The target is a cupin type-1 domain-containing protein from an Alphaproteobacteria bacterium.

Target sequence: MKHALPLLAVLAFPLAAAAQPAAPEKLFQSGADIPRLIAQAKANQKSPTVNSVVPIVTVMPYRVLLEYRTGLTPPTLHHGEAELVHVLKGAANLATGGHLTGIQPPRPGNPTDVGTGIEGATKRHIVEGDYVMVPPSTAHQFQDVEGEFVIMSVHMPVPGK

Starting binder sequence: DDLSEDDKKLVNYLAFVLQEFAQGYPEMPPKDVVAKFKKDLDDKQRKLLQKFLKEDPDFIEQL

Folding the sequences together gives this model.
Amino acid sequence: MKHALPLLAVLAFPLAAAAQPAAPEKLFQSGADIPRLIAQAKANQKSPTVNSVVPIVTVMPYRVLLEYRTGLTPPTLHHGEAELVHVLKGAANLATGGHLTGIQPPRPGNPTDVGTGIEGATKRHIVEGDYVMVPPSTAHQFQDVEGEFVIMSVHMPVPGK
Amino acid sequence: DDLSEDDKKLVNYLAFVLQEFAQGYPEMPPKDVVAKFKKDLDDKQRKLLQKFLKEDPDFIEQL
């Protein structure tokens, strides 16, 4: 009987999850709203060793993500994908290059390796306002995170791969 | 929580790996990504991750 009431918004609001498709397309995010997204990501973070991630804009297969980081997370390598990073808040040292150690066995069809360590990398200190790219198939890790470290990130597959 | 320190580290590592795994399937619904990821886990890993996801339902929605 509650669902029979003429509450125009009710049917549209609670059932949006029915098919649970991939993330919906989103073309615009006001820059004035970024502090709210940071607060949302902060509230959702479960551990310093796990990123808290909030979408900014999405046009599949591209997801532009806000990443909220407060500690060391495992190093990664994205096969056939470059990564653009823009620092929204805070600072860290980005280790780039070398090779991953402690890699889990490769997963079929997944372009990302995750290790427990990284060796032979060079470090670059990155701060609020900076832009940096990780070349395709290049190991990297955000190290020495200073307080709250917030980035925008997007993975960019190399054409034809 | 009642988890050992090693189990806490393991579940946090698995959660991070799941986040990275999901980025390789950007057009797959999040619940299907999680199901695919769990197939390669042993029983302990699967139980730890399942508990984590149950305690943080927003985590799946962010994948």

All structures and binding outcomes described here are computed, and none has been measured.

The first variant has arginine in place of the binder's Gln23, a first-helix residue that packs against and hydrogen-bonds to target His155. The binder is predicted to bind far more readily, and this variant becomes the baseline. Arg23 lies against target Leu65 and His155, hydrogen-bonds to Ser153 and forms a salt bridge with Glu67. Its length and positive charge probably let it reach an acidic partner that glutamine cannot.

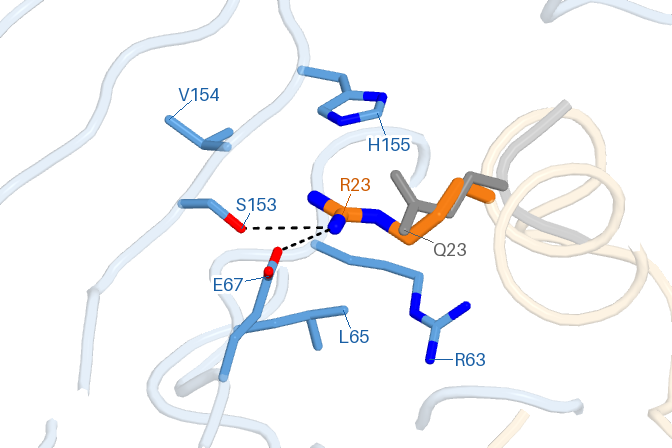
Arginine in place of Gln23 near target Leu65, Glu67, Ser153 and His155, with the old side chain gray, the new one orange and target residues blue. Each close-up shows one of several predicted models, with close polar atoms joined by dashes; some don't hold up in repeat predictions, and the text doesn't count them.

The next variant puts proline in place of Gln19, tyrosine in place of Phe21 and phenylalanine in place of Leu41. On the target, Gln19 hydrogen-bonds to the Asn51 backbone, Phe21 rests on Asn110 and Leu41 grazes Arg107. Predicted affinity falls sharply, and the baseline stands. No reliable complex emerges. Proline could distort the first helix, although its effect is not isolated.

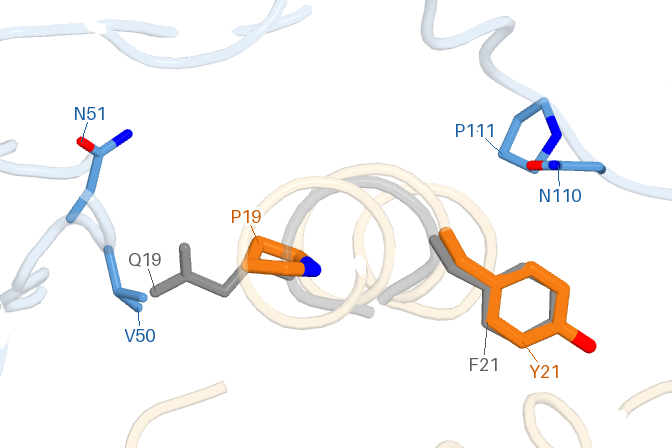
Proline in place of Gln19 and tyrosine in place of Phe21, overlaid on the baseline pose near target Asn51 and Asn110.

Tyrosine in place of Phe21 is then paired with serine in place of Phe59, whose ring extends from the fourth helix to target Val50. The pair hurts predicted binding and is dropped. Tyr21 keeps the contact with target Asn110 and adds Arg107, whereas Ser59 makes no lasting contact. Lost hydrophobic cover on Val50 is a plausible cause.

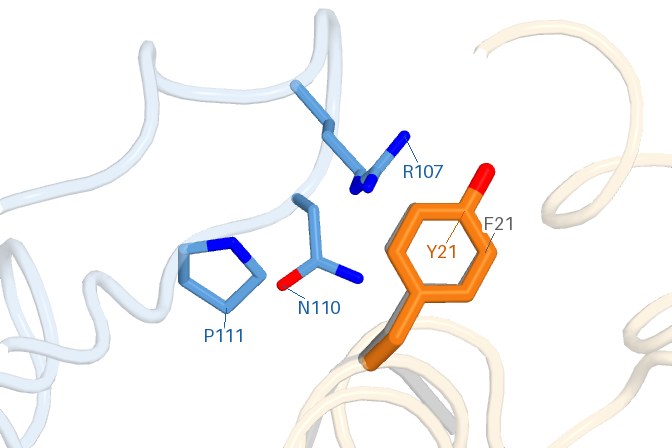
Tyrosine in place of Phe21, with target Arg107, Asn110 and Pro111.

Another variant has glutamine in place of Arg23, the partner of target Glu67, and serine in place of Pro29, a loop residue with no stable target contact. Modelled recognition is much poorer than in the baseline. Gln23 still touches target Leu65 and His155 but misses Glu67 and Ser153. Undoing the first substitution probably explains most of the loss.

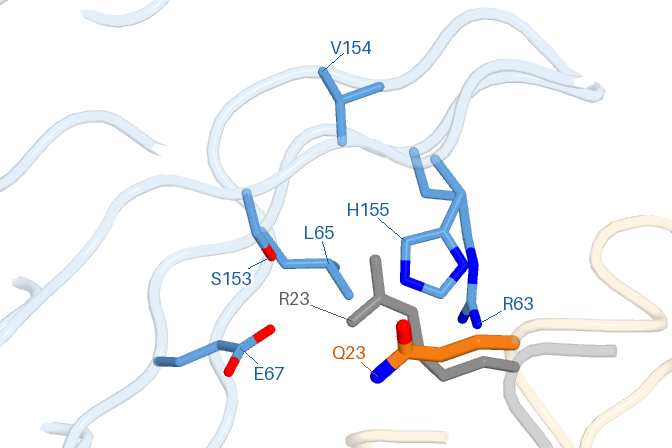
Glutamine in place of Arg23, with target Leu65, Glu67, Ser153 and His155.

Aspartate in place of Glu20, tyrosine in place of Phe21 and aspartate in place of Glu27 are tested together. The original residues touch target Thr76 and Thr112, Asn110, and Met60, respectively. Predicted binding weakens greatly, and none is kept. The binder's placement becomes uncertain. The shorter acids may fall short of their partners, but the effects cannot be separated.

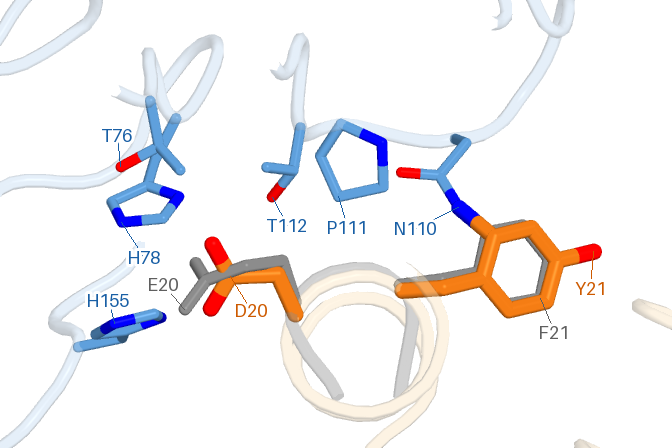
Aspartate in place of Glu20 and tyrosine in place of Phe21, with target Thr76, Asn110 and Thr112.

Glutamine in place of Arg23, at the target's Glu67 site, is next combined with methionine in place of Lys38, a second-helix residue without a steady target contact. The result is a large predicted affinity loss. Met38 remains unengaged, and Gln23 again lacks the bonds to target Glu67 and Ser153, reinforcing the case for arginine.

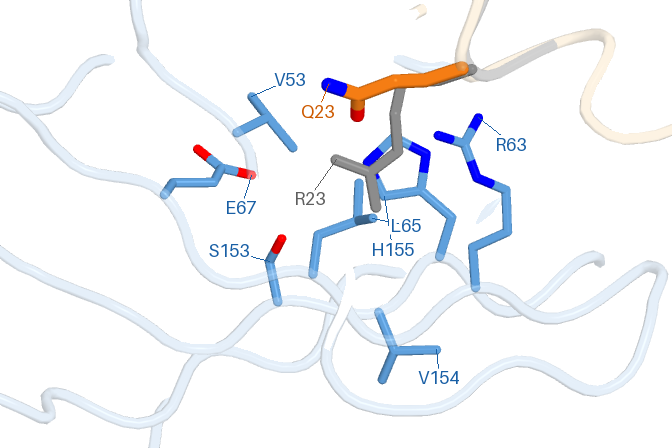
Glutamine in place of Arg23, with target Val53, Leu65, Glu67, Ser153 and His155.

The following variant carries asparagine in place of Gln19, isoleucine in place of Arg23 and aspartate in place of Pro26. These positions meet target Asn51, the Glu67 site, and Pro61 and Arg63, respectively. The binder is expected to bind far less readily, so the baseline stays. No dependable pose is found. Isoleucine cannot form the salt bridge, although the other substitutions may also contribute.

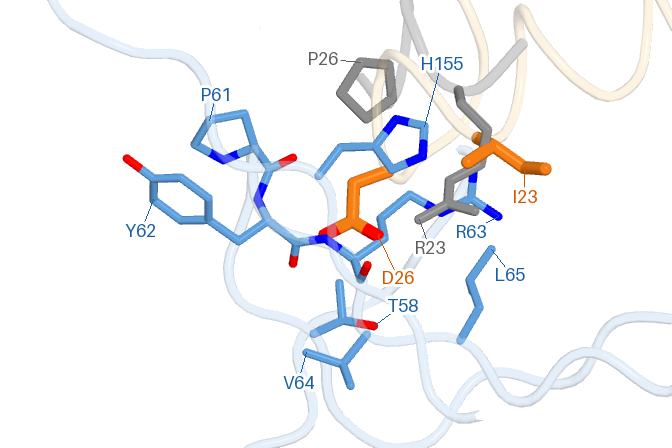
Isoleucine in place of Arg23 and aspartate in place of Pro26, overlaid on the baseline pose near target Pro61, Arg63, Leu65 and His155.

Serine is then introduced in place of Ala22, Met28 and Asp58. Ala22 brushes target Arg63, Asp58 brushes target Asn44, and Met28 has no regular partner. Computed affinity drops steeply, and the set is discarded. The complex is poorly defined. Such light contacts do not explain the loss, which may arise within the binder's own fold.

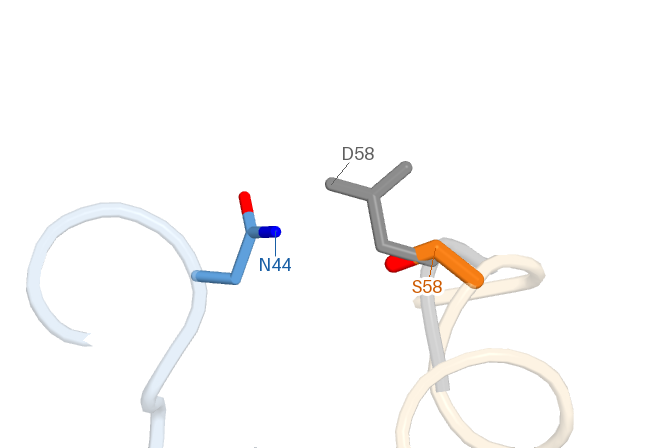
Serine in place of Asp58, overlaid on the baseline pose near target Asn44.

Two loop positions change next, with isoleucine in place of Pro29, which has no stable target contact, and alanine in place of Leu41, which skims target Arg107. The change badly hurts predicted binding and is not retained. The model settles on no clear arrangement, and the original contacts offer little explanation.

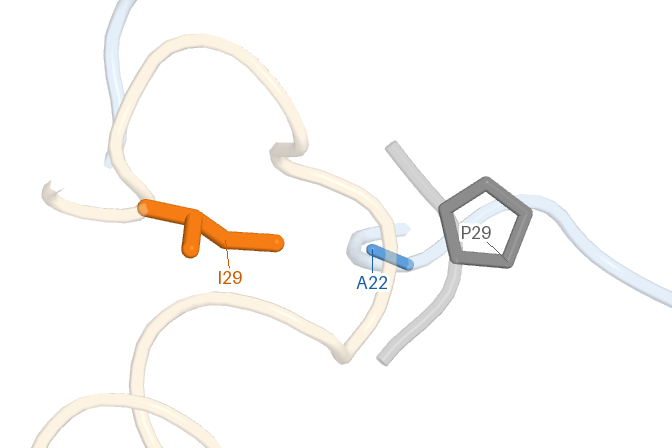
Isoleucine in place of Pro29, overlaid on the baseline pose near target Ala22.

A further variant has methionine in place of Tyr13, alanine in place of Val34 and asparagine in place of Asp56. Tyr13 lies on target Pro74 and Val114, Asp56 lies against target Lys46, and Val34 is unengaged. Predicted recognition improves, and all three enter the baseline. Met13 touches target Pro74 and Gln104. Asn56 stays on target Lys46, which gains packing from binder Phe52 and a salt bridge with binder Asp58. A better fit at either patch could account for the gain.

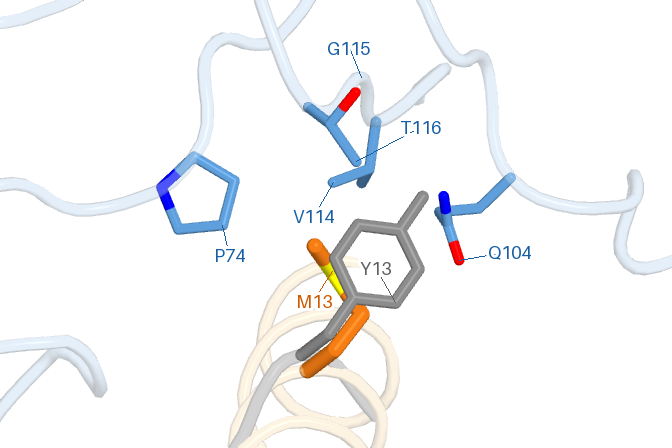
Methionine in place of Tyr13, with target Pro74, Gln104 and Val114.

Proline in place of Gly24, threonine in place of Glu27 and proline in place of Asp58 follow. On the target, Gly24 grazes Pro111, Glu27 touches Met60 and Asp58 pairs with Lys46. Modelled binding weakens markedly, leaving the baseline in place. Pro24 meets target Pro111, Thr27 shifts to target Ala23, and Pro58 touches target Asn44. The lost salt bridge and strain from prolines at helical positions may both contribute.

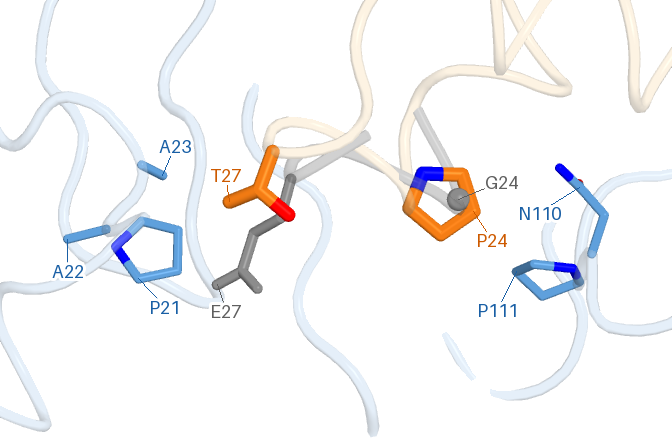
Proline in place of Gly24 and threonine in place of Glu27 near target Ala23 and Pro111, with the baseline binder overlaid on the variant's pose.

Glutamate is next placed at two positions, in place of Val17, which rests on target Val114, and in place of Gln45, a third-helix residue with no consistent contact. This gives a predicted affinity gain and a new baseline. Both glutamates form salt bridges with target Arg107, and Glu17 also packs against target Gln104 and Val114. Charge complementarity with this loop is the likely reason, though neither substitution is tested alone.

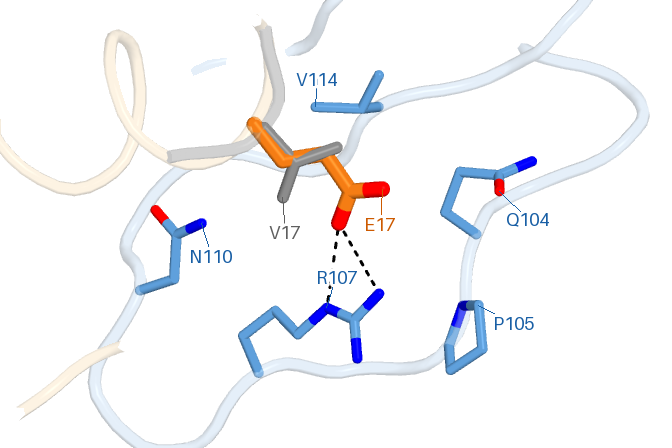
Glutamate in place of Val17, with target Gln104, Arg107 and Val114.

The next variant has asparagine in place of Tyr25, which packs against target Gly109 and hydrogen-bonds to its backbone, and alanine in place of the noncontacting Val33. The binder is predicted to bind more readily, and both are carried forward. Asn25 preserves the hydrogen bond, binder Phe21 now reaches target Gly109, and binder Asn12 and Pro29 pick up target Thr49 and Gln20, respectively. The smaller side chains may let the binder settle more closely.

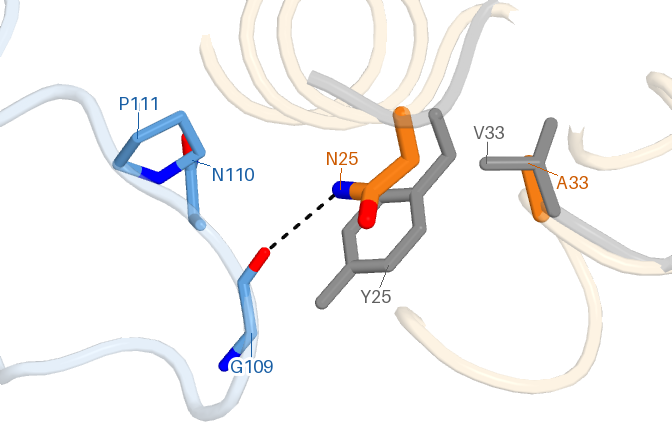
Asparagine in place of Tyr25 and alanine in place of Val33, with target Gly109, Asn110 and Pro111.

Tyrosine in place of Phe21, which covers target Gly109 and Asn110, is now joined by arginine in place of Gln62, which lightly touches several target residues, including Val53 and Val54. Computed affinity is essentially unchanged, and the baseline is retained. Tyr21 makes the same contacts as phenylalanine, and Arg62 leans on target Val54. This suggests that the earlier losses involving Tyr21 owe more to the accompanying substitutions.

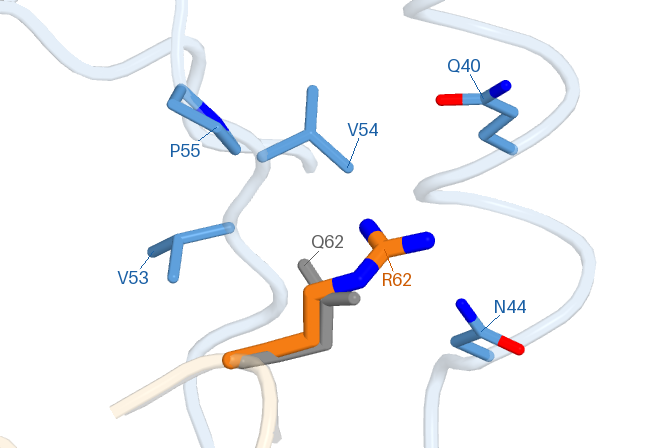
Arginine in place of Gln62, with target Gln40, Asn44, Val53 and Val54.

Methionine in place of Arg23, the partner of target Glu67 and Ser153, is combined with arginine in place of Gly24, which skirts target Glu81 and Pro111. The change hurts predicted binding and is set aside. Met23 makes only nonpolar contacts, with target Val53 and Leu65. Arg24 forms a salt bridge with target Glu81 and a hydrogen bond to His155, which apparently do not make up for the interactions lost.

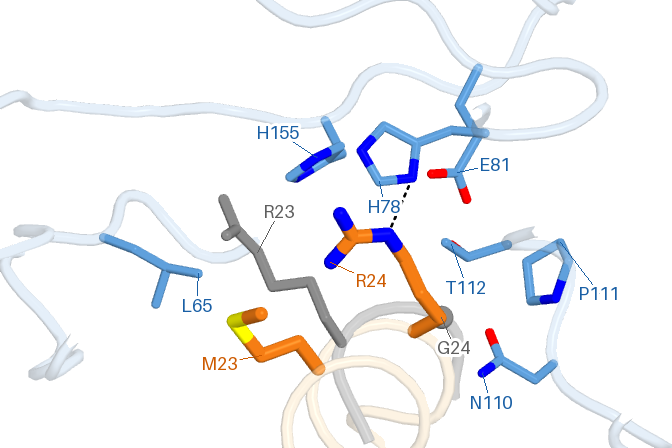
Methionine in place of Arg23 and arginine in place of Gly24, with target Leu65, Glu81, Pro111 and His155.

Another variant has phenylalanine in place of Ala15, glutamine in place of Ala22 and asparagine in place of Gln62. Ala15 sits against target Val50, while Ala22 and Gln62 only brush the target, near Arg63. Modelled recognition is poorer than in the baseline, which stands. Gln22 and Asn62 remain marginal. Phe15 touches target Val50, but binder Phe59 leaves it, and binder Phe16 and Gln19 stop packing on target Asn51. The added ring may crowd this patch.

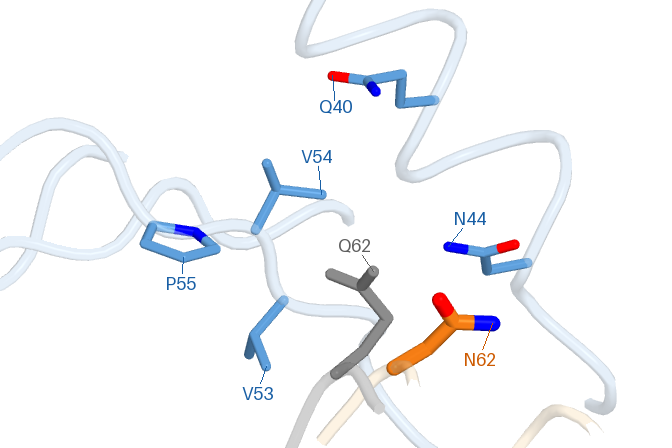
Asparagine in place of Gln62, with target Gln40, Asn44 and Val53.

Threonine in place of Glu20, which lies against target Thr76 and Thr112, is tested alone. Predicted binding holds steady, and glutamate is kept. Thr20 retains the contact with target Thr112 and hydrogen-bonds to Asn110, so a negative charge appears dispensable here.

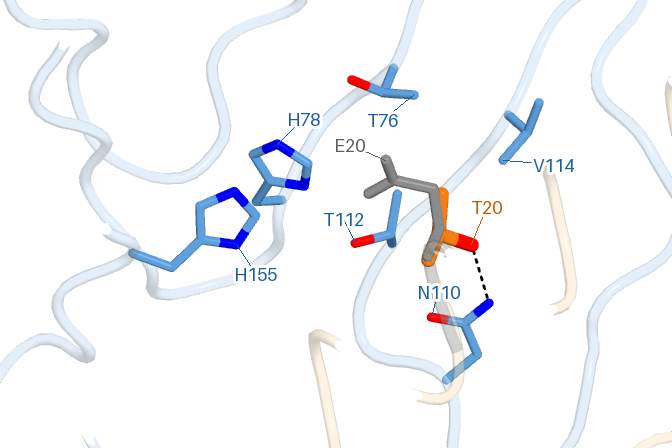
Threonine in place of Glu20, with target Thr76, Asn110 and Thr112.

Phenylalanine in place of Glu17, which pairs with target Arg107, is combined with leucine in place of Gln19, which bonds to the backbone of target Asn51. The outcome is a large predicted affinity loss. Phe17 packs against target Gln104, Arg107 and Val114 without a salt bridge, and Leu19 scarcely reaches Asn51. Hydrophobic side chains seem to be poor replacements for these polar interactions, although each one's share is unknown.

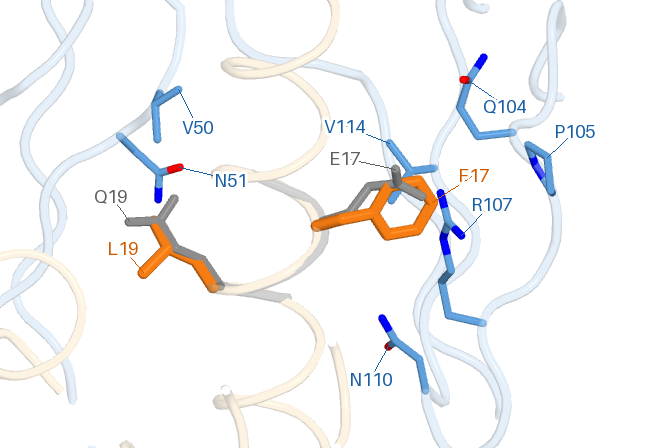
Phenylalanine in place of Glu17 and leucine in place of Gln19, with target Asn51, Gln104, Arg107 and Val114.

The best design is the baseline established with Asn25 and Ala33, which also carries Met13, Glu17, Arg23, Ala34, Glu45 and Asn56. Its interface is modelled with confidence, and it is predicted to bind far better than the starting binder.

Final binder sequence: DDLSEDDKKLVNMLAFELQEFARGNPEMPPKDAAAKFKKDLDDKERKLLQKFLKENPDFIEQL

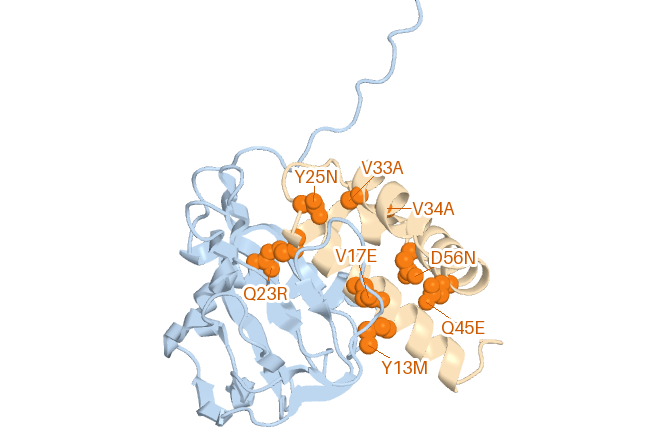
The final complex, with the target pale blue, the binder pale orange and side chains that differ from the start as orange spheres.

The predictions favor a binder whose first helix carries most of the interface. The clearest preference is for arginine at position 23, reaching target Glu67 and Ser153. Evidence from combined substitutions supports an acid at 17 for target Arg107, glutamine at 19 for the Asn51 backbone, a compact hydrogen-bonding residue at 25 for Gly109, and an acid at 58 for Lys46.

Nonpolar packing in the favored design comes from binder Met13 and Phe16 around target Pro74, and from the small Ala15 and aromatic Phe59 on target Val50. Binder position 21 appears to accept phenylalanine or tyrosine, and position 20 glutamate or threonine. The predictions argue against removing Arg23, trading polar partners for hydrophobic bulk, or introducing proline into helices. They also suggest caution at lightly contacting positions such as the binder's Ala22, Met28, Pro29 and Leu41, which are altered in variants with large computed losses.